# Tuning an antibody against a dihydroneopterin aldolase

The surface in this story is a patch of helices and neighboring loops on 7,8-dihydroneopterin aldolase from Verrucomicrobiota, an enzyme of folate synthesis. It offers a mix of charged, polar and nonpolar side chains, and an antibody Fv covers it with loops from both chains. Every structure and outcome here is a prediction, with no binding measurements behind it.

Target: MASLRRSISRKFRAVIERIHIEQLKVQAHVGVPADERSQPQRLTLNLTFWPRSSPQQDELAGTVNYSAVARTARETVSRHHYKLIETIGEEVAAALLQQFAINKVEVEVRKFVLPDSDYVSVTAVREAS

Starting design: VH: QVQLQESGAEVMKPGASVKISCKATGYTFTDYNIEWMKQRPGGGLEYIGEINPEFGYTYYNEKFKGKATFTADTSSNTAYMQLSSLTSEDSAVYYCARYHLGNTYWGQGTTLTVSS VL: DIELTQSPATLSVTPGDSVSLSCRASQSVYKSLHWYQQKSHEPPRLLIKYATQSASGIPSRFSGSGSGTDFTLSINSVETEDFGMYFCGQFFMKKVTFGGGTKLEIK

Modelled complex:
């Protein structure tokens, strides 16, 4: 019974395939016009990432710390000024892949600049090499 | 090829001010921040802070607030650090550097000697 | 503040020896830990970025390992040009910090 329960648990145990952070609020200096870029503006990031391994136990040590991922994304955006939100997406994705044990990351950057739309966005998708 | 060229060695008296320059070549100067570090005799590296050269936004390590002041001149692709009210504690080698996503490019260093 | 503690302070070795240098962070920096070499009267040079990634043009005898708080720089078969100071540094936090350094010297 104990051996069968462990075998069944491992066989049907869901591997956490992705973690998602919804609408992470960041301040960024972004825009092609210098006047726009000189002032911080609020963006939101939607981060989806695939840890290289899943928790084997109910412990943080077996997975990627999503609070640290959020902090890294904010720090990346704050260290640089950008012309394009595509570049923000690319550099956040690169920073996350370099700093965490992640196989894949998707970074959506939302900008709130069109008068008749809720937002415009770009999504960077990067995989570990 | 990214290069950062600092100004030459300085010998100064206590109480003076000095301005160290860092000229950037081989990349678009306004695209990256300039970092500043201090290295005292005996080897330890200490972070002073950074400047965004396009808009002049700065960050200073609290220890250096009031001591160091950063500026940048986009027409000459040169960042500057001024050190005020010099004491013997300011005798060190000062580096500018460009950091981005792990890549770090260092200037050659500026030796400052403060002696009475 | 993230304190980086390097050990040992000095390593005395003969060319051809293999060595390991330690850097410990006071709190996790994940893989955001870089290694620099500094020879006498020269600026630091990037060796390893993000704990394990070799910088451009760095000989393969240099390698890095670790994550979180414990990091190691390894030099396989030390060459005479390898003697000098080695620092770890972290740009994970806005306030950048460096380790105190390890001096690699000839025995």
């Amino acid at each position: 019974m104990a051996s069968l329960r462990r075998s069944i648990s491992r066989k049907f145990r869901a591997v956490i395939e992705r973690i998602h952070i919804e609408q992470l609020k960041v301040q960024a200096h972004v825009g092609v016009p210098a006047d726009e870029r000189s002032q911080p503006q609020r963006l939101t990031l939607n981060l989806t990432f695939w840890p290289r391994s899943s928790p084997q136990q109910d412990e943080l040590a077996g997975t990627v710390n999503y609070s640290a991922v959020a902090r890294t994304a904010r720090e990346t955006v704050s260290r640089h000024h950008y012309k394009l939100i595509e570049t923000i997406g690319e550099e956040v994705a690169a920073a996350l892949l370099q700093q965490f044990a992640i196989n894949k990351v998707e970074v959506e950057v939302r900008k709130f600049v069109l008068p008749d739309s809720d937002y415009v966005s770009v999504t960077a998708v990067r995989e570990a090499s | 090829q990214v290069q950062l060229q600092e100004s030459g060695a300085e010998v100064m008296k206590p109480g003076a001010s000095v301005k160290i320059s860092c000229k950037a070549t081989g990349y678009t100067f306004t695209d990256y921040n300039i970092e500043w570090m201090k290295q005292r005799p005996g080897g330890g590296l200490e972070y002073i802070g950074e400047i965004n050269p396009e808009f002049g936004y700065t960050y200073y390590n609290e220890k250096f607030k009031g001591k160091a002041t950063f500026t940048a001149d986009t027409s000459s692709n040169t960042a500057y650090m001024q050190l005020s009210s010099l004491t013997s504690e300011d005798s060190a080698v000062y580096y500018c550097a460009r950091y981005h996503l792990g890549n770090t490019y260092w200037g050659q260093g500026t030796t400052l000697t403060v002696s009475s | 503040d993230i304190e980086l503690t390097q050990s040992p302070a000095t390593l005395s070795v003969t060319p051809g020896d293999s060595v390991s240098l330690s850097c410990r962070a006071s709190q996790s920096v994940y893989k955001s830990l870089h290694w620099y070499q500094q020879k006498s009267h020269e600026p630091p040079r990037l060796l390893i970025k993000y704990a394990t990634q070799s910088a451009s043009g760095i000989p393969s005898r240099f390698s890095g390992s670790g994550s979180g708080t414990d990091f190691t720089l390894s030099i396989n078969s030390v060459e005479t040009e390898d003697f000098g100071m080695y620092f770890c540094g972290q740009f994970f936090m806005k306030k950048v910090t460096f380790g105190g350094g390890t001096k690699l010297e000839i025995k």

Numbering runs sequentially along each chain instead of following an antibody scheme. Antibody residues are marked heavy or light, and unmarked residues belong to the target. Each round mutates the baseline, the best design so far, and is compared with it.

## Round 1: heavy E54R / light F91V

Q: Heavy E54 forms a salt bridge with R37, and the backbone of light F91 hydrogen-bonds to R79. What do arginine and valine do here?

A: The variant ranks far worse, with no reliable placement on the target. Facing R37 with another positive charge is a likely problem, though the valine may contribute.

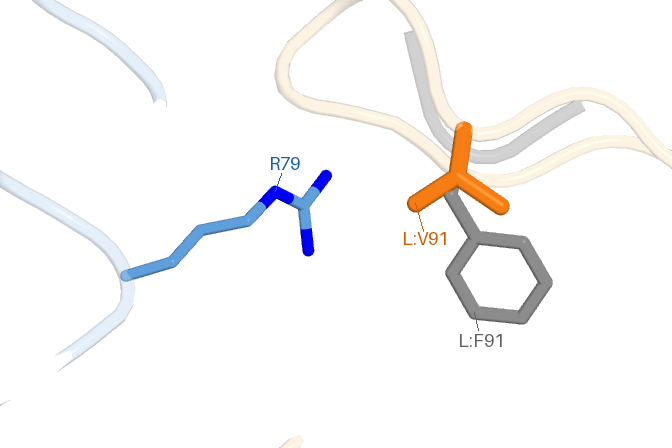
Light F91V near R79, overlaid on the baseline pose, with the old side chain gray, the new one orange and target residues blue. Here and below, any dashes link polar atoms that lie close in one sampled model; some don't hold up in repeat predictions, and the text doesn't count them.

## Round 2: light S32T / light K94T

Q: Light S32 packs against Q99, while light K94 grazes E75, S78 and R79. How do two threonines fare?

A: They rank worse, and the binding pose becomes uncertain. A branched side chain may crowd Q99, or the lysine's charge near E75 may be missed.

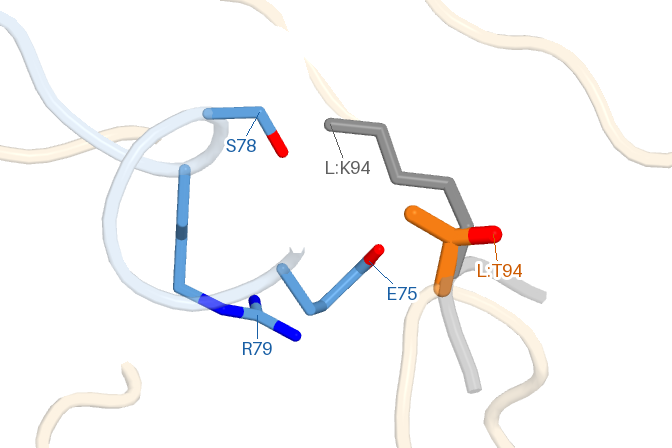
Light K94T with target E75, S78 and R79.

## Round 3: heavy N33G / light K31R

Q: Heavy N33 hydrogen-bonds to the backbone of R79. Light K31 lies against Q99, and their backbones share a hydrogen bond. What follows from glycine and arginine?

A: This pair ranks better and becomes the baseline. Light R31 keeps the Q99 contacts, reaches A101 and hydrogen-bonds to the F100 backbone, despite the like charge of nearby R52. Heavy G33 only brushes H80, and heavy D31 loses its backbone hydrogen bond to H80. The arginine's reach plausibly outweighs those losses, but it is not tested alone.

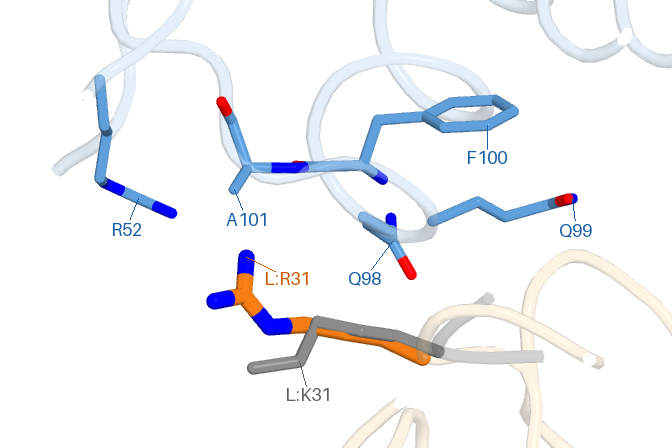
Light K31R with target R52, Q99, F100 and A101.

## Round 4: heavy G33S / heavy F55W

Q: Heavy G33 sits at the edge of H80, and heavy F55 rests on R37, S38 and H81. What if both grow?

A: The design ranks far worse and finds no dependable pose. Tryptophan's double ring may fit poorly among those three residues, although the serine cannot be cleared.

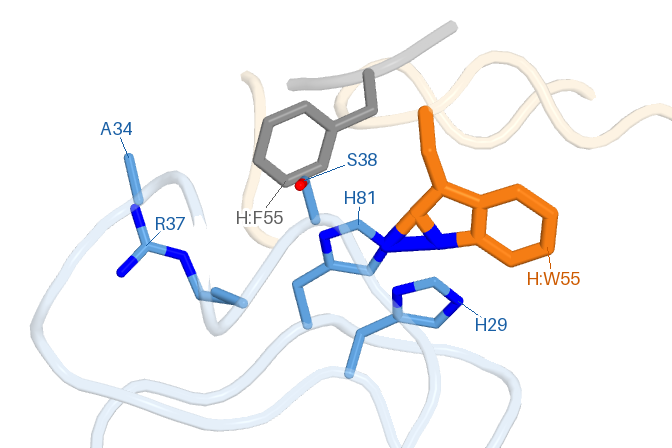
Heavy F55W with target R37, S38 and H81.

## Round 5: heavy F55Y / light F91W

Q: Heavy F55 covers R37, S38 and H81, while light F91 now barely reaches R79. How does exchanging these aromatics play out?

A: It ranks far worse, leaving the complex poorly defined. Tyrosine's hydroxyl could be awkward to bury, or tryptophan could disturb the light-chain loop.

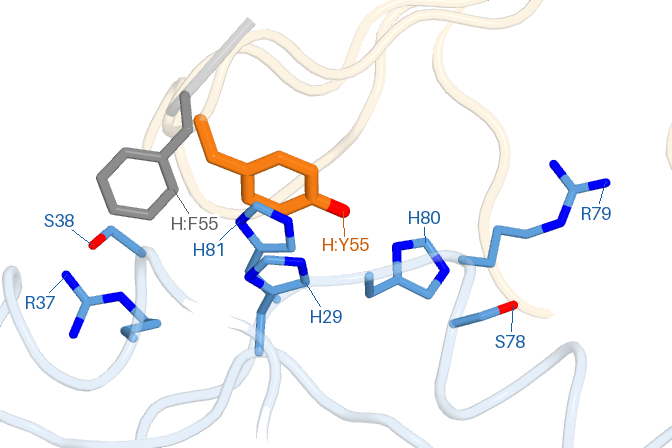
Heavy F55Y near target R37, S38 and H81, overlaid on the baseline pose.

## Round 6: heavy L101T / light Y50P

Q: Heavy L101 contacts A95, and light Y50 lies across Q98 and Q99. What do threonine and proline make of this helix?

A: A design that ranks far worse, without a trustworthy pose. Both mutations remove side-chain surface that covers the helix, and proline may also distort its own loop.

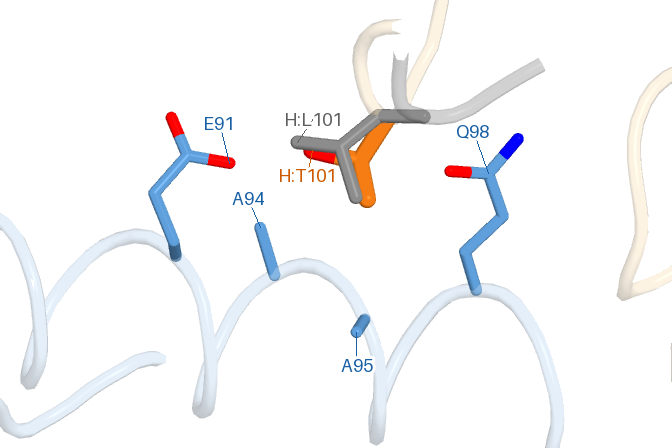
Heavy L101T with target E91, A94, A95 and Q98.

## Round 7: heavy N52Q / heavy H100I

Q: Heavy N52 leans on H81. Heavy H100 leans on H80 and hydrogen-bonds to E91. Where do glutamine and isoleucine leave the design?

A: It ranks worse. Heavy Q52 still meets H81 and heavy Y32 settles against H80, but heavy I100 hardly reaches H80. Isoleucine's side chain cannot hydrogen-bond to E91, which probably costs something.

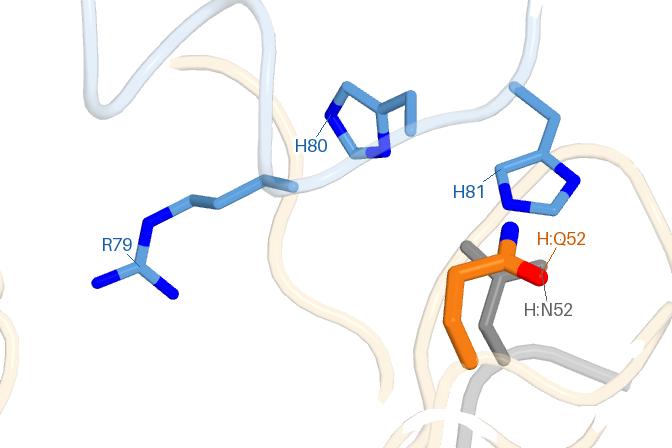
Heavy N52Q with target R79, H80 and H81.

## Round 8: heavy N52I / light R31G

Q: Heavy N52 touches H81, and light R31 engages Q99, F100 and A101. What happens with isoleucine and glycine?

A: The result ranks far worse, and no convincing pose emerges. Glycine gives up all of the arginine's side-chain contacts, while isoleucine puts a nonpolar branch beside a histidine. Either could be responsible.

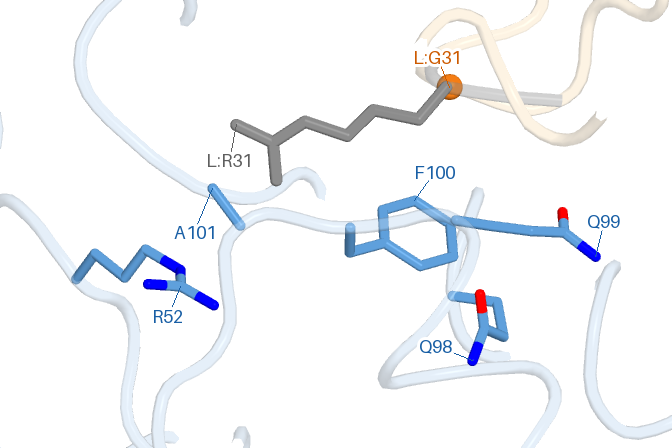
Light R31G with target R52, Q99, F100 and A101.

## Round 9: heavy L101S / light M93W

Q: Heavy L101 sits on A95, and light M93 skims R71 and R79. What if the first shrinks and the second grows?

A: That combination ranks far worse, with its placement unresolved. Serine, like threonine, is probably too short and polar to cover A95, and tryptophan adds bulk that may not fit.

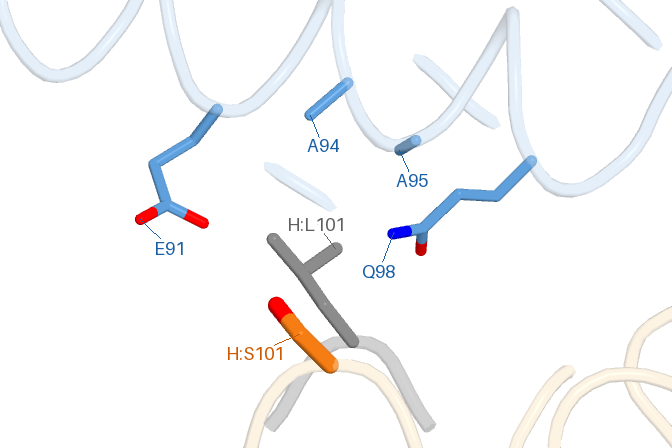
Heavy L101S with target E91, A94, A95 and Q98.

## Round 10: heavy D31N / heavy H100M

Q: Heavy D31 is in marginal contact with H80 and H81, and heavy H100 links H80 to E91. How do asparagine and methionine compare?

A: Together they rank worse. Heavy N31 stays just as peripheral, while heavy M100 merely grazes E91. Losing the histidine's packing and hydrogen bond is the likelier cause.

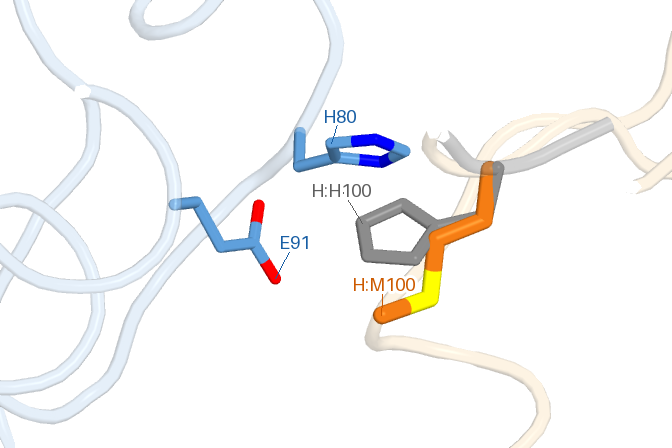
Heavy H100M with target H80 and E91.

## Round 11: heavy G33A / heavy F55L

Q: Heavy G33 brushes H80, and heavy F55 spans R37, S38 and H81. What do two aliphatic replacements bring?

A: The mutant ranks worse. Heavy A33 makes no lasting contact, and heavy L55 keeps S38 and H81 but lets go of R37. A flat ring may suit that arginine better than leucine does.

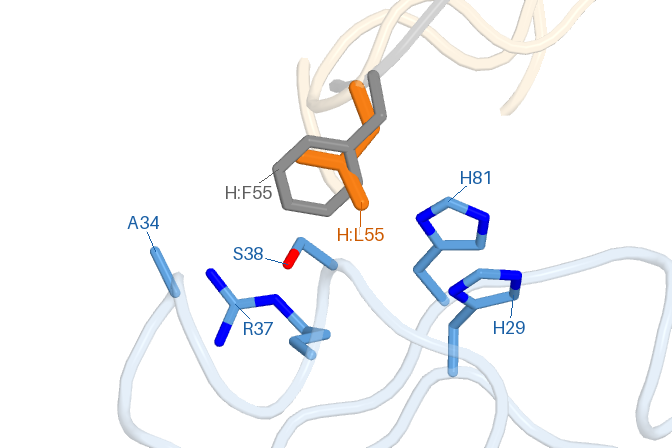
Heavy F55L with target R37, S38 and H81.

## Round 12: light Y50N / light F91Y

Q: Light Y50 covers Q98 and Q99, and light F91 is at the fringe of R79. What comes of asparagine and tyrosine?

A: They rank far worse and yield no credible pose. Asparagine probably covers too little of the two glutamines. Light F91 has now changed in three poorly ranked variants, which its faint target contact does not explain.

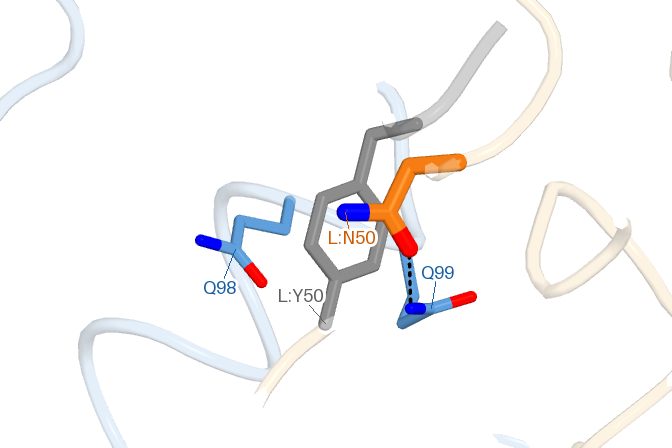
Light Y50N with target Q98 and Q99.

## Round 13: heavy N52I / heavy H100E

Q: Heavy N52 abuts H81, and heavy H100 contacts H80 and E91. How does isoleucine fare when paired with glutamate?

A: Against the baseline it ranks far worse, with no settled pose. Glutamate would likely repel E91. Isoleucine is also suspect, since both variants containing heavy N52I lose a reliable placement.

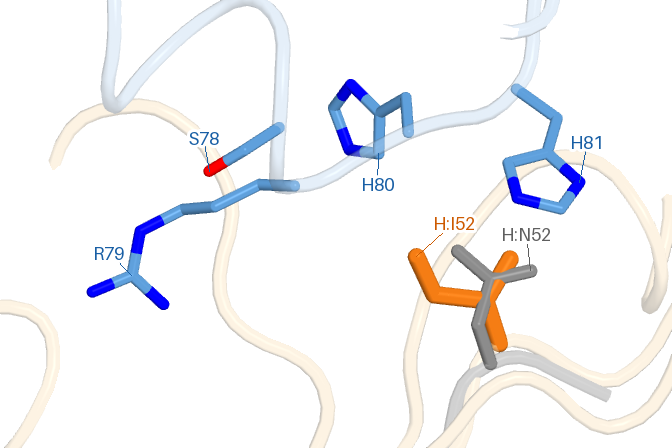
Heavy N52I with target S78, R79, H80 and H81.

## Round 14: heavy D31R / heavy G33N

Q: Heavy D31 lightly touches H80 and H81, and heavy G33 brushes H80. What do arginine and the original asparagine do?

A: This design ranks far better and is the new baseline. Heavy R31 packs against Y82 and forms a salt bridge with E91. Heavy N33 restores the hydrogen bond to the R79 backbone, and heavy L101 regains contact with E91. A long positive side chain seems to suit the acidic E91, though the two mutations share the credit.

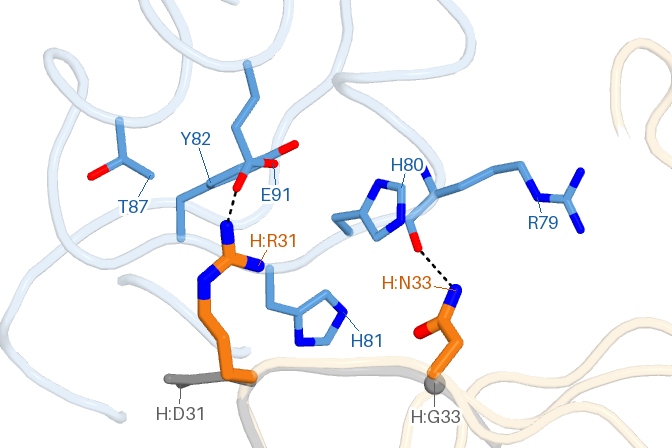
Heavy D31R and heavy G33N with target R79, H80, Y82 and E91.

## Round 15: heavy H100Y / heavy L101M

Q: Heavy H100 now packs against and hydrogen-bonds to both H80 and E91. Heavy L101 rests on E91 and A95. What changes with tyrosine and methionine?

A: The pair ranks far worse. Heavy Y100 keeps its packing and the E91 hydrogen bond but loses the one to H80. Heavy M101 shifts from E91 to A94 while retaining A95. Histidine may be better shaped to bond with both partners, yet these modest changes only partly explain so large a drop.

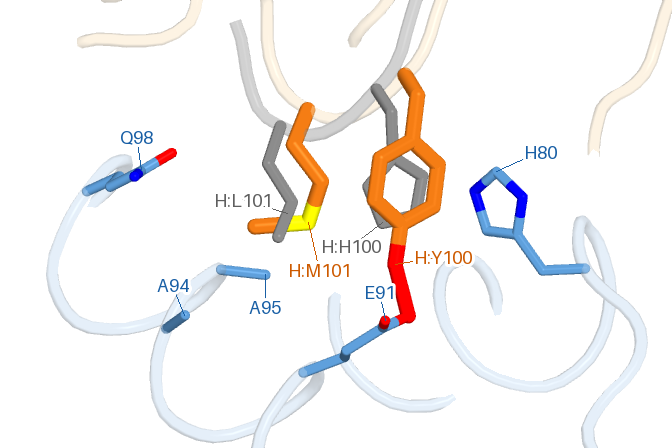
Heavy H100Y and heavy L101M with target H80, E91, A94 and A95.

## Round 16: light S32H / light M93Y

Q: Light S32 nestles against Q99, and light M93 skims R71 and R79. What is the effect of a ring at each position?

A: The variant ranks far worse, and its pose is in doubt. Both positions have now been enlarged twice with poor results, which suggests limited room, though neither is changed alone.

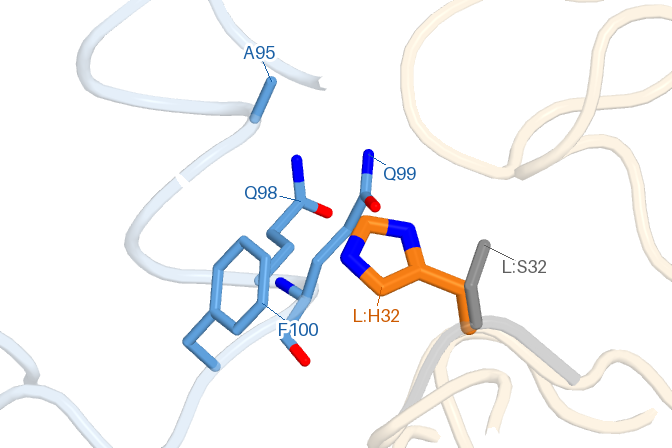
Light S32H near target A95, Q98, Q99 and F100, overlaid on the baseline pose.

## Round 17: light Y30Q / light Y50H

Q: Light Y30 lies on N65, A68 and F100, and light Y50 on Q98 and Q99. How do glutamine and histidine compare with these tyrosines?

A: They rank far worse. Light Q30 loses N65, and light H50 hydrogen-bonds to Q98 but leaves Q99. Heavy E35 gains a salt bridge with R79, while heavy H100 loses its H80 hydrogen bond and heavy L101 its E91 contact. The broad tyrosine rings probably help seat the whole Fv.

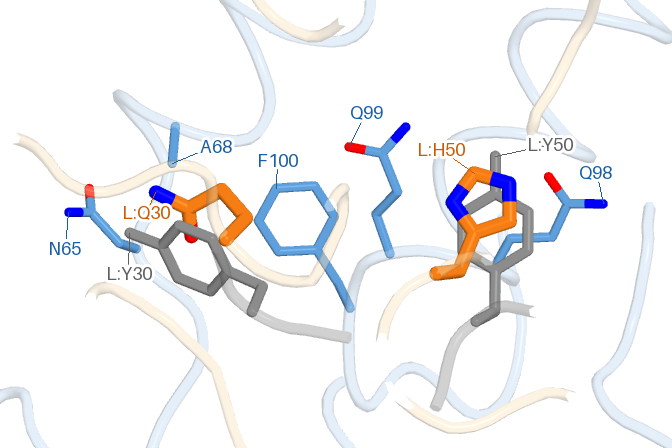
Light Y30Q and light Y50H with target N65, A68, Q98, Q99 and F100.

## The best design

The round 14 design ranks far better than the start, and its predicted interface is moderately confident. With heavy N33 restored, it differs from the start only by heavy D31R / light K31R.

Its sequence: VH: QVQLQESGAEVMKPGASVKISCKATGYTFTRYNIEWMKQRPGGGLEYIGEINPEFGYTYYNEKFKGKATFTADTSSNTAYMQLSSLTSEDSAVYYCARYHLGNTYWGQGTTLTVSS VL: DIELTQSPATLSVTPGDSVSLSCRASQSVYRSLHWYQQKSHEPPRLLIKYATQSASGIPSRFSGSGSGTDFTLSINSVETEDFGMYFCGQFFMKKVTFGGGTKLEIK

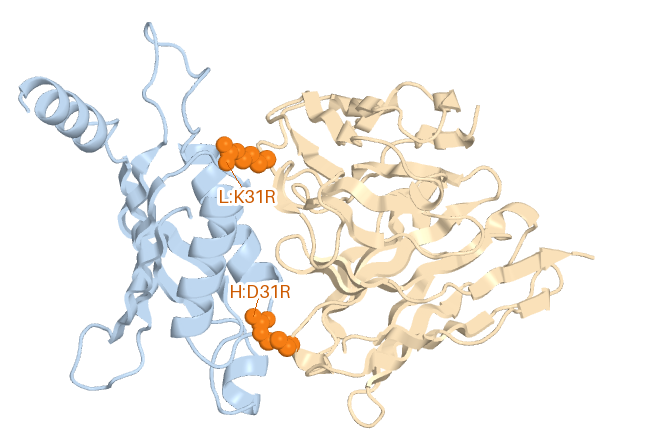
The final complex, with the target pale blue, the binder pale orange and side chains that differ from the start as orange spheres.

## What this target wants

Every round pairs two mutations, so preferences at single positions remain inferences. Around R79 to Y82 and E91, the predictions favor a network of polar contacts: arginine at heavy 31 for E91 and Y82, asparagines at heavy 33 and 52 for the R79 backbone and H81, and histidine at heavy 100 to bridge H80 and E91. Leucine at heavy 101 covers E91 and A95. Near R37, they favor an acid at heavy 54 and phenylalanine at heavy 55, with heavy Y57 packing on H29 and H81.

On the light chain, they favor tyrosines at 30 and 50 for broad coverage, arginine at 31 to reach Q99 and A101, and a small serine at 32. Light F92 adds packing against R71.

The predictions disfavor like charges facing R37 or E91, shorter polar side chains at heavy 101, and extra bulk at heavy 55 or light 32 and 93. They also favor keeping light F91, however little of the target it touches.